# Editing a minibinder against a Fur family regulator

A methionine on a helix of the Fur family transcriptional regulator from Sulfurimonas sp. lay at the heart of this binding site, its flexible, nonpolar side chain surrounded by residues of a 92-residue minibinder. All structures and binding effects described here were computed, and only experiments could confirm them.

Target sequence: MINTTLLQKHNLKATPQRLEIVDVLSHNGHMNINDLYINLQMKFPSISLATIYKNVNIMLEKGFLLEVKLPDQKNVFELEKNEHSHVTCTKCSTVMDIDLDVQEILNKAQNVSNYHLSSNSLIFNGVCPRCLTLK

Starting binder sequence: QSVEAGGGEVSIRIVPDVRLDPNKRDVELKRRSMETIKRLYREFSSIPDVRFQAFPLKDGARLNIEVRKEDAEDMKRRVVEALERYKREEQQ

Backbone model:
């Protein structure tokens, strides 16, 4: 119900496959294409990887999904939301949202580069608390 | 395979027994893991208030089945019984 409305606000038809993508991401936050594939096959046993790429690409184009570019691993997708930064665990590959005020850093980058900056892609790599306690 | 229960969740680590050419091993692990996940989904997805979530692993897959906290041990028992049945069916 609410997911149907959200898709329609982005000019996306609320197909069963798109509704499932939304449902999975609302529970897991961040998933790459392989994560989406294994989860969607449970409800859509005959779904192809190509169909998933097609839906993800349309949903990215319409601004419903955001792509988080990660160093040294597959990019993950997330539902569109307020601006935030990411941390990744180099041991377990978990991706976590963090809410940082990056405006001062952006201002400094504009001053040094003389660019008019419109966006940032701030990612931190480290070791999560769980992985820190495993040795 | 291992099955654990706790906190309203049953977690199944699916590790297929694959004795294959190294070039085909990755594909076959994914295929066999997915078949087990699909069978578990078909068997248990009609139960009310059950949610499935799958994760790829290097040597197979993990399937989490979220249930009401009081149902976790019963779901574990049913999953273990289903997996044992699947193994017997493969040997026939």
């Amino acid at each position: 119900m609410i997911n149907t409305t959200l898709l329609q606000k982005h000019n996306l038809k609320a197909t069963p496959q798109r509704l499932e993508i939304v449902d999975v991401l609302s529970h897991n936050g961040h998933m790459n294409i392989n994560d989406l594939y294994i989860n969607l096959q449970m409800k859509f046993p005959s779904i192809s990887l190509a169909t998933i790429y097609k839906n993800v690409n349309i949903m990215l184009e319409k601004g419903f999904l955001l792509e988080v570019k990660l160093p040294d691993q597959k990019n993950v997708f997330e539902l569109e939301k307020n601006e935030h930064s990411h941390v990744t665990c180099t041991k377990c590959s978990t991706v976590m949202d963090i809410d940082l005020d990056v405006q001062e850093i952006l201002n400094k980058a504009q001053n040094v580069s003389n660019y008019h900056l419109s966006s940032n892609s701030l990612i931190f790599n480290g070791v999560c608390p769980r992985c820190l306690t495993l040795k | 395979q291992s099955v654990e229960a706790g906190g309203g969740e049953v977690s199944i680590r699916i590790v297929p027994d694959v004795r294959l050419d190294p070039n085909k091993r990755d594909v076959e692990l994914k295929r066999r893991s997915m078949e087990t996940i699909k069978r578990l989904y078909r068997e248990f997805s009609s139960i009310p208030d059950v949610r499935f979530q799958a994760f790829p692993l290097k040597d197979g897959a993990r399937l989490n089945i979220e249930v009401r906290k009081e149902d976790a041990e019963d779901m574990k028992r049913r999953v273990v019984e289903a997996l044992e049945r699947y193994k017997r069916e493969e040997q026939q």

The binder presented its first helix and third strand to the target. From the helix, Met34, Ile37, Lys38 and Tyr41 covered the target's surface between Ile38 and Pro45. Along the strand, Arg51, Phe52, Gln53, Ala54 and Pro56 made a mixture of polar and nonpolar contacts. Each mutant was built from the running best, initially this design, and compared with it.

## A54R

The binder's Ala54 rested against target Ile38, and its backbone formed a hydrogen bond to target Asn39. Arginine here was predicted to destabilize the complex severely. No reliable binding arrangement emerged, perhaps because so long a side chain could not fit where the strand approached the target helix.

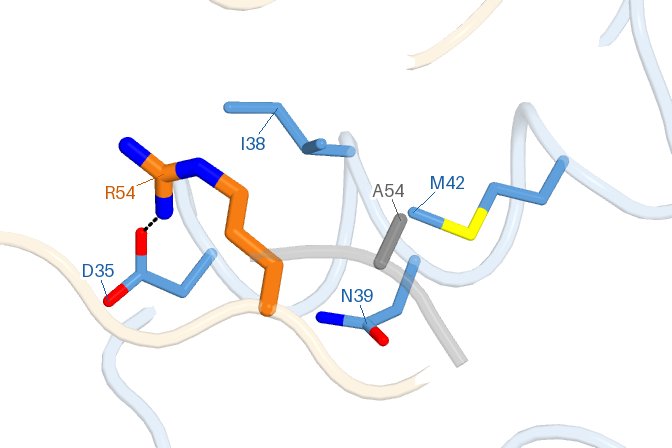
A54R is shown with the old side chain in gray, the new one in orange, and target Asp35, Ile38, Asn39 and Met42 in blue. Dashes in these pictures mark polar contacts in a single prediction; the description keeps to bonds found in a majority of the models.

## M34T + L63F

Met34 of the binder lay against target Ile38 and Gln41, while Leu63, on the binder's fourth strand, only grazed target Met42. Together, the edits were predicted to destabilize the complex. Phe63 settled against Met42, but Thr34 scarcely reached the methionine's former partners. Elsewhere, binder Pro56 gained contact with target Asn34 and Asp35, and binder Arg51 lost its hydrogen bond to the backbone of target Asp23. Shortening residue 34 may have cost more than the new packing supplied.

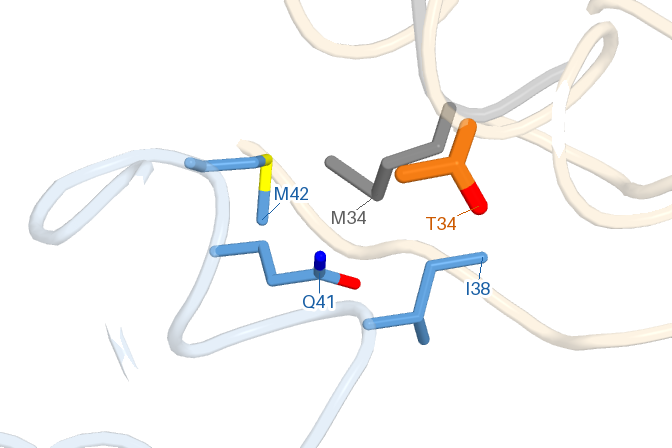
M34T is shown beside target Ile38, Gln41 and Met42.

## K38P + R51E

Binder Lys38 touched target Pro45 and hydrogen-bonded to its backbone. Binder Arg51 formed a salt bridge with target Asp23 and hydrogen bonds to that residue's backbone and to target His27. The prediction for the double mutant was a large destabilization, with no dependable placement of the binder. Proline could have distorted the helix, and glutamate could have been repelled by Asp23; either might have sufficed.

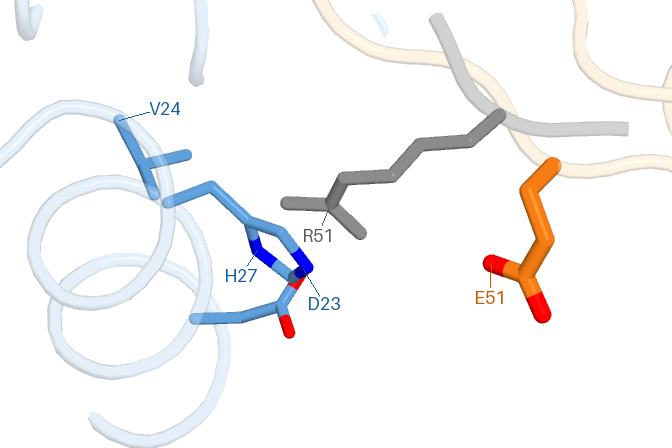
R51E appears with target Asp23, Val24 and His27.

## A54P

Proline replaced the binder alanine that touched target Ile38 and bonded through its backbone to Asn39. This edit was predicted to destabilize the complex greatly, and left the binding geometry uncertain. Proline lacks an amide hydrogen and restricts the main chain, so it probably disrupted the hydrogen bond or the shape of the strand.

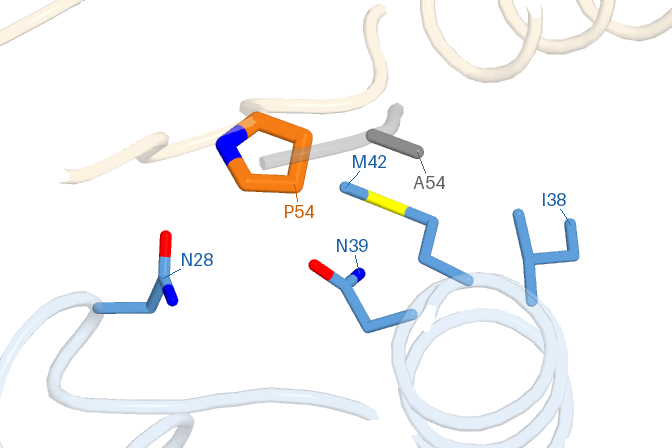
A54P is drawn among target Asn28, Ile38, Asn39 and Met42.

## L20G

Leu20 sat in a binder loop and had no persistent contact with the target. Its replacement by glycine was predicted to stabilize the complex, and the mutant became the running best. Gly20 made no lasting contact either, so the interface offered no explanation for the gain.

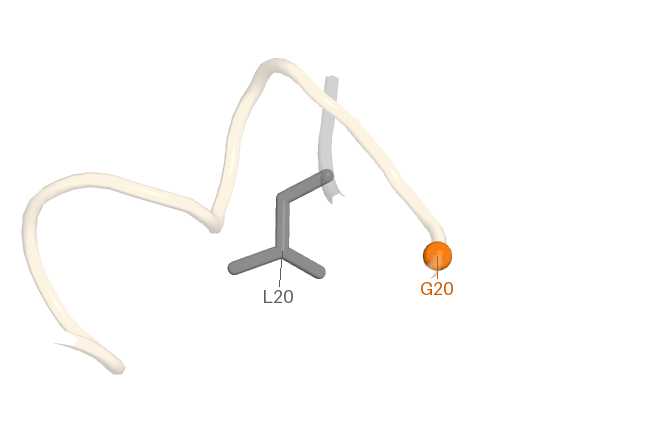
L20G is shown with no target residue near enough to be drawn.

## M34P + A54L

Both binder residues leaned on target Ile38, with Met34 also meeting target Gln41 and Ala54 bonding to target Asn39. The pair of edits was predicted to be strongly destabilizing. The binder could not be placed with confidence. A proline within the helix and a bulky leucine on the strand were both plausible causes, but their effects could not be separated.

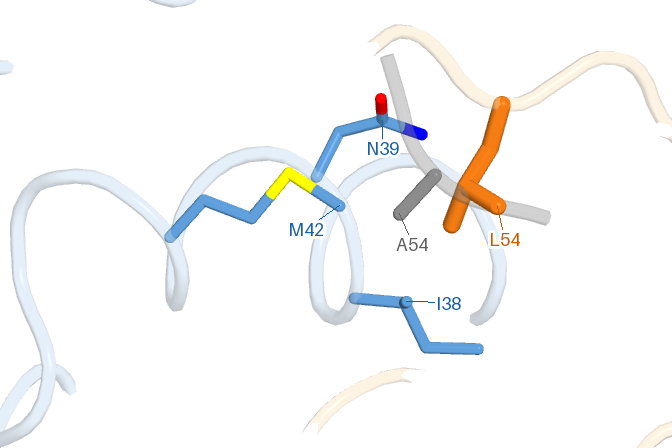
A54L is shown near target Ile38, Asn39 and Met42.

## K38Y

In the running best, binder Lys38 lay along target Gln41 and Pro45 and hydrogen-bonded to the Pro45 backbone. Tyrosine was predicted to destabilize the complex sharply. It still touched Pro45, but the hydrogen bond and the Gln41 contact were gone. A rigid ring apparently could not position a donor as the flexible lysine had.

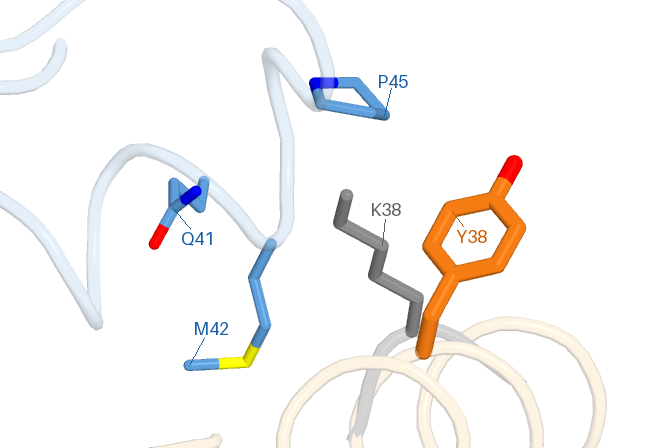
K38Y appears beside target Gln41, Met42 and Pro45.

## K38F

Phenylalanine was next substituted for the same lysine, the partner of target Gln41 and Pro45. A large loss of complex stability was predicted, and no trustworthy arrangement was found. Phenylalanine's side chain cannot donate a hydrogen bond, which supported the inference that nonpolar contact alone was insufficient here.

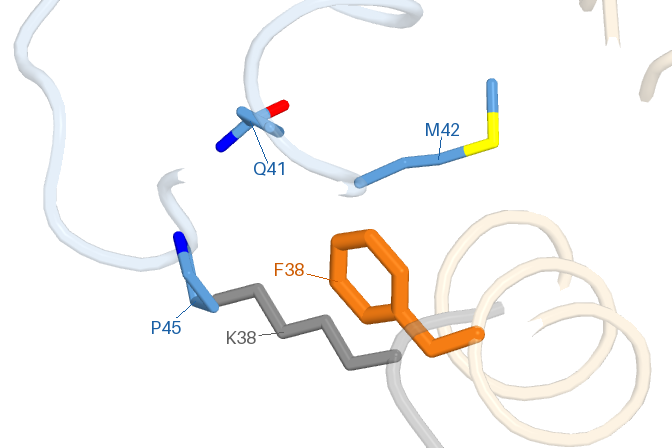
K38F is drawn with target Gln41, Met42 and Pro45.

## P56E

Pro56, on the binder's third strand, rested on target Ile38. Glutamate was predicted to stabilize the complex, and P56E joined L20G in the running best. Glu56 kept the Ile38 contact, touched and hydrogen-bonded to target Asn34, and made a backbone hydrogen bond to target Asp35. Neighboring Phe55 gained contact with target Met31 and Asp35, although binder Ile37 drew away from Ile38. The benefit may have come from the new side chain, or from freeing the backbone of proline's ring.

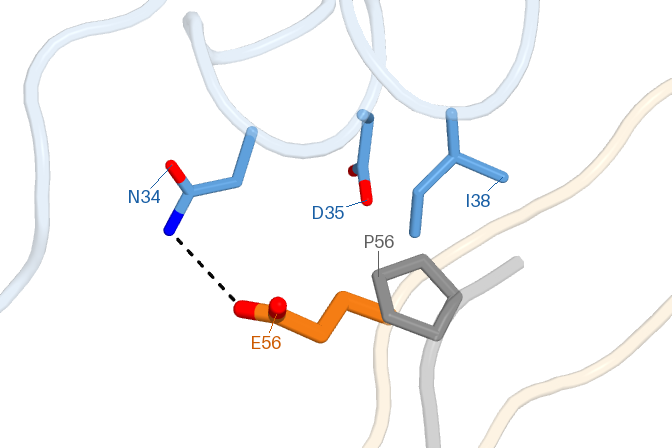
P56E is shown with target Asn34, Asp35 and Ile38.

## F55K

The binder's Phe55 now lay against target Asn28, Met31 and Asp35. With lysine in its place, the predicted stability of the complex was essentially unchanged, and the edit was not kept. Lys55 only brushed target Asp35 and Ile38, suggesting that the aromatic packing was dispensable or that attraction to the aspartate offset its loss.

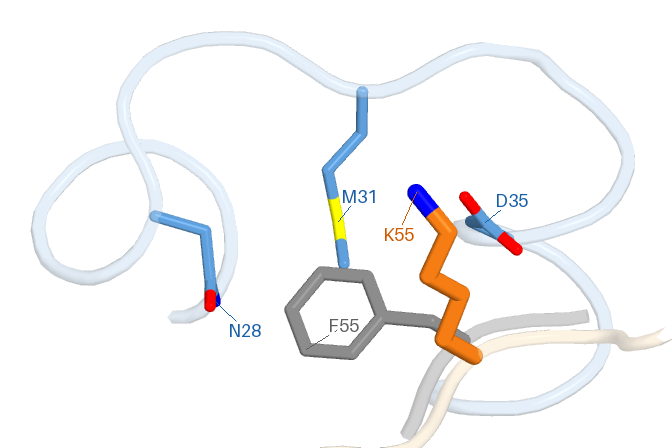
F55K appears near target Asn28, Met31 and Asp35.

## Q53V + A54G

Binder Gln53 made glancing contacts with target His27, Asn28, Asn39 and Met42, while Ala54 still engaged target Ile38 and Asn39. Changing both was predicted to destabilize the complex greatly. No convincing bound structure resulted. Valine may have suited the largely polar surroundings poorly, or glycine may have loosened the strand; this mutant alone could not distinguish the two.

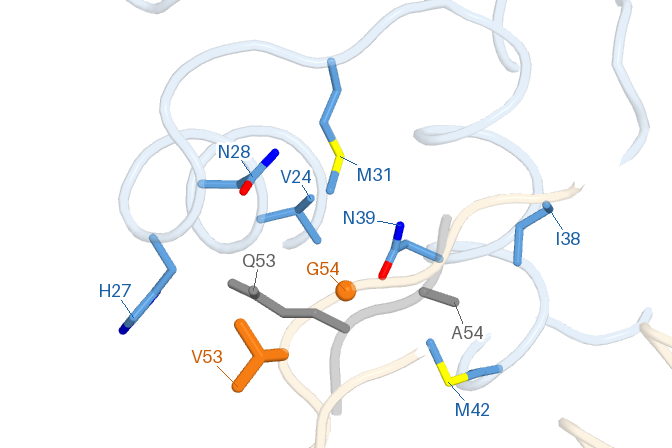
Q53V + A54G is laid onto the earlier design's pose, near target His27, Asn28, Ile38, Asn39 and Met42.

## M34E + L63I

These edits replaced binder Met34, which covered target Ile38 and Gln41, and binder Leu63, at the fringe of target Met42. The complex was predicted to be far less stable, and its geometry was unresolved. Pressing a carboxylate against Ile38 would be expected to carry a desolvation cost, although a contribution from L63I could not be excluded.

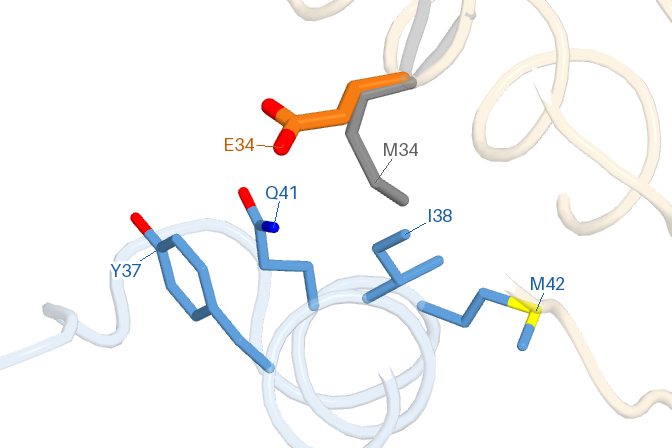
M34E is overlaid on the earlier design's pose, beside target Tyr37, Ile38, Gln41 and Met42.

## M34V + L63F

Here valine replaced the binder methionine lying on target Ile38 and Gln41, and phenylalanine replaced the leucine skimming target Met42. The combination was predicted to destabilize the complex. Phe63 again met Met42, while Val34 retained Gln41 but lost Ile38. Like threonine, valine is short, β-branched and a poorer helix former than methionine, which could explain both results. Both mutants also carried L63F, however, so the cause remained open.

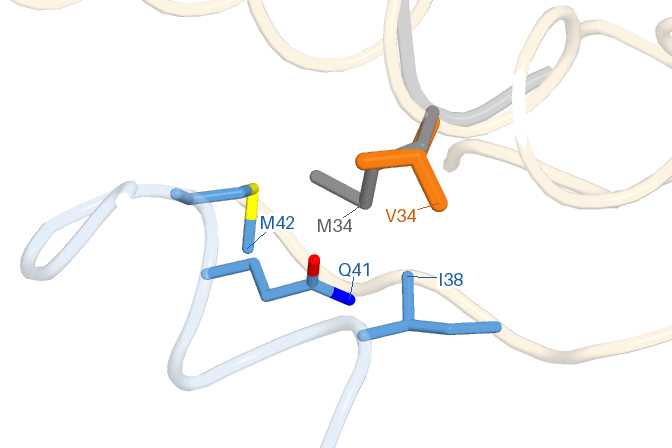
M34V is shown against target Ile38, Gln41 and Met42.

## I37V + E56F

Ile37 of the binder helix touched target Met42, and binder Glu56 engaged target Asn34, Asp35 and Ile38. The edits were predicted to leave stability about where it was, and neither was carried forward. Val37 contacted both Ile38 and Met42. Phe56 lost the hydrogen bond to Asn34 but preserved the packing and the backbone bond to Asp35. Binder Met34 also reached target Tyr37, and binder Lys38 bonded to target Gln41. The backbone at position 56 may therefore have mattered more than the side chain, although these added contacts could have masked a loss.

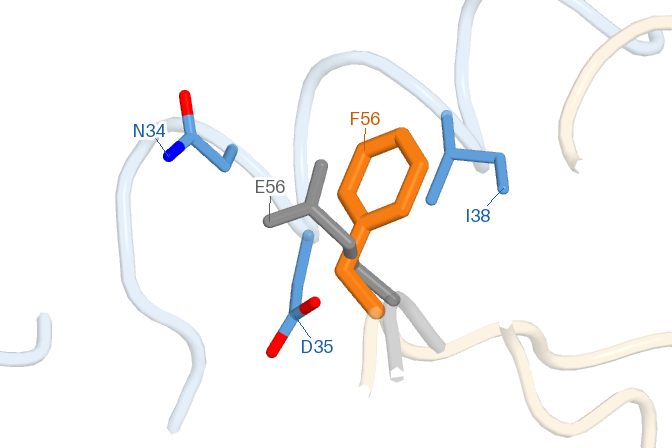
E56F is drawn beside target Asn34, Asp35 and Ile38.

## A54N

Asparagine replaced binder Ala54, the neighbor of target Ile38 and backbone partner of Asn39. Severe destabilization of the complex was predicted, with no well-defined binding mode. Even this modest polar side chain seemed too large, consistent with the crowding inferred for arginine.

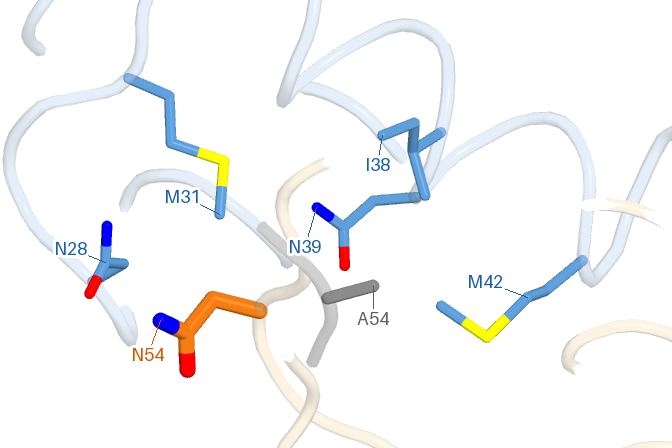
A54N is superimposed on the earlier design's pose, among target Asn28, Met31, Ile38, Asn39 and Met42.

## K38N + Y41Q

On the binder helix, Lys38 touched target Pro45, and Tyr41 lay across target Met42 and Lys43. This mutant was predicted to destabilize the complex strongly, and its contacts could not be assigned reliably. Asparagine has less reach than lysine, and glutamine lacks tyrosine's broad ring, so either edit or both may have removed useful packing.

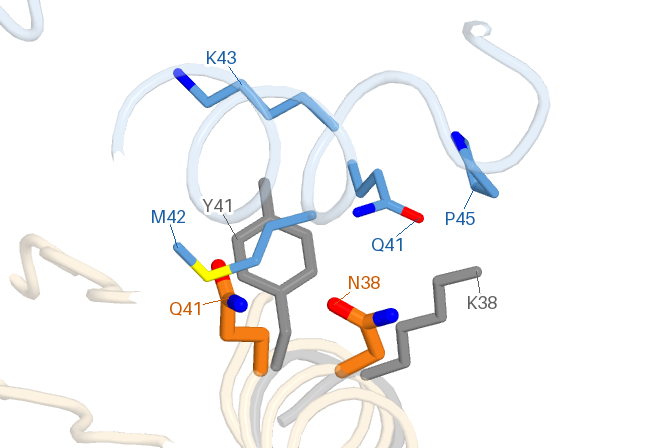
K38N + Y41Q is laid onto the earlier design's pose, with target Gln41, Met42, Lys43 and Pro45.

## A54G + F55K

Binder Ala54 touched target Ile38 and bonded to Asn39, while binder Phe55 covered target Asn28, Met31 and Asp35. The two edits were predicted to stabilize the complex, and both entered the running best. Gly54 gave up the Ile38 contact but kept the backbone hydrogen bond, and Lys55 formed a salt bridge with Asp35. Because F55K alone had been neutral in the same background, glycine made the difference when lysine was present, possibly by letting the strand shift enough for the charges to pair. This also cast suspicion on Q53V in the earlier glycine mutant, although A54G was never tested alone.

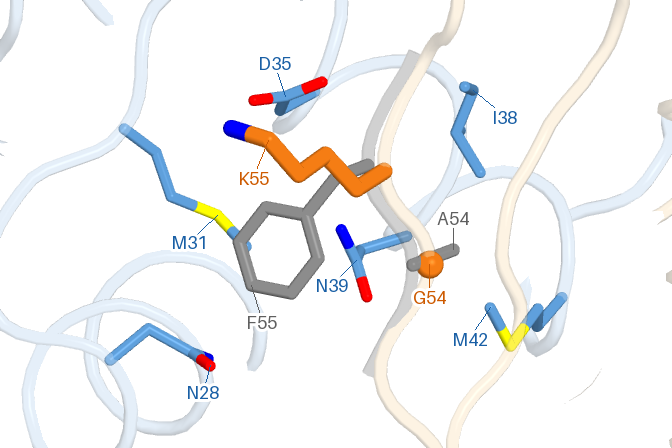
A54G + F55K is shown with target Asn28, Met31, Asp35, Ile38, Asn39 and Met42.

## L20G + A54G + F55K + P56E

The best design overall carried these four edits. Its complex was predicted to be far more stable than the starting one, and its interface was modelled with confidence.

Final binder sequence: QSVEAGGGEVSIRIVPDVRGDPNKRDVELKRRSMETIKRLYREFSSIPDVRFQGKELKDGARLNIEVRKEDAEDMKRRVVEALERYKREEQQ

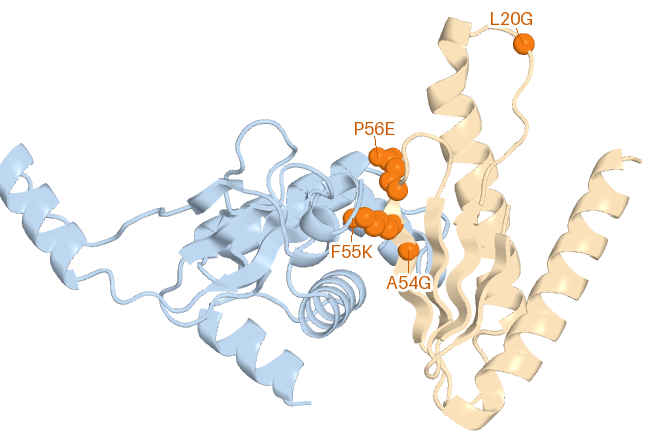
The final complex is shown with the target in pale blue, the binder in pale orange, and the side chains that differ from the start as orange spheres.

The predictions favored a binder that covered the target's Ile38 and Met42 with nonpolar surface. Binder Met34 supplied a long, flexible side chain for the former, while Ile37, Tyr41, Phe52 and Leu63 surrounded the latter. Long basic side chains suited the edges: binder Lys38 reached the backbone of target Pro45, Arg51 paired with target Asp23, and Lys55 with target Asp35. Several of these positions were edited only in pairs, and Phe52 not at all, so their individual requirements were less certain.

Along the binder strand, the predictions favored polar Gln53 beside target Asn28, a very small residue at 54, and a residue at 56 whose backbone could bond to target Asp35. They argued against larger side chains or proline at binder position 54 and aromatic rings at 38, and more tentatively against short or acidic residues at 34, an acidic residue at 51, and proline within the contacting helix.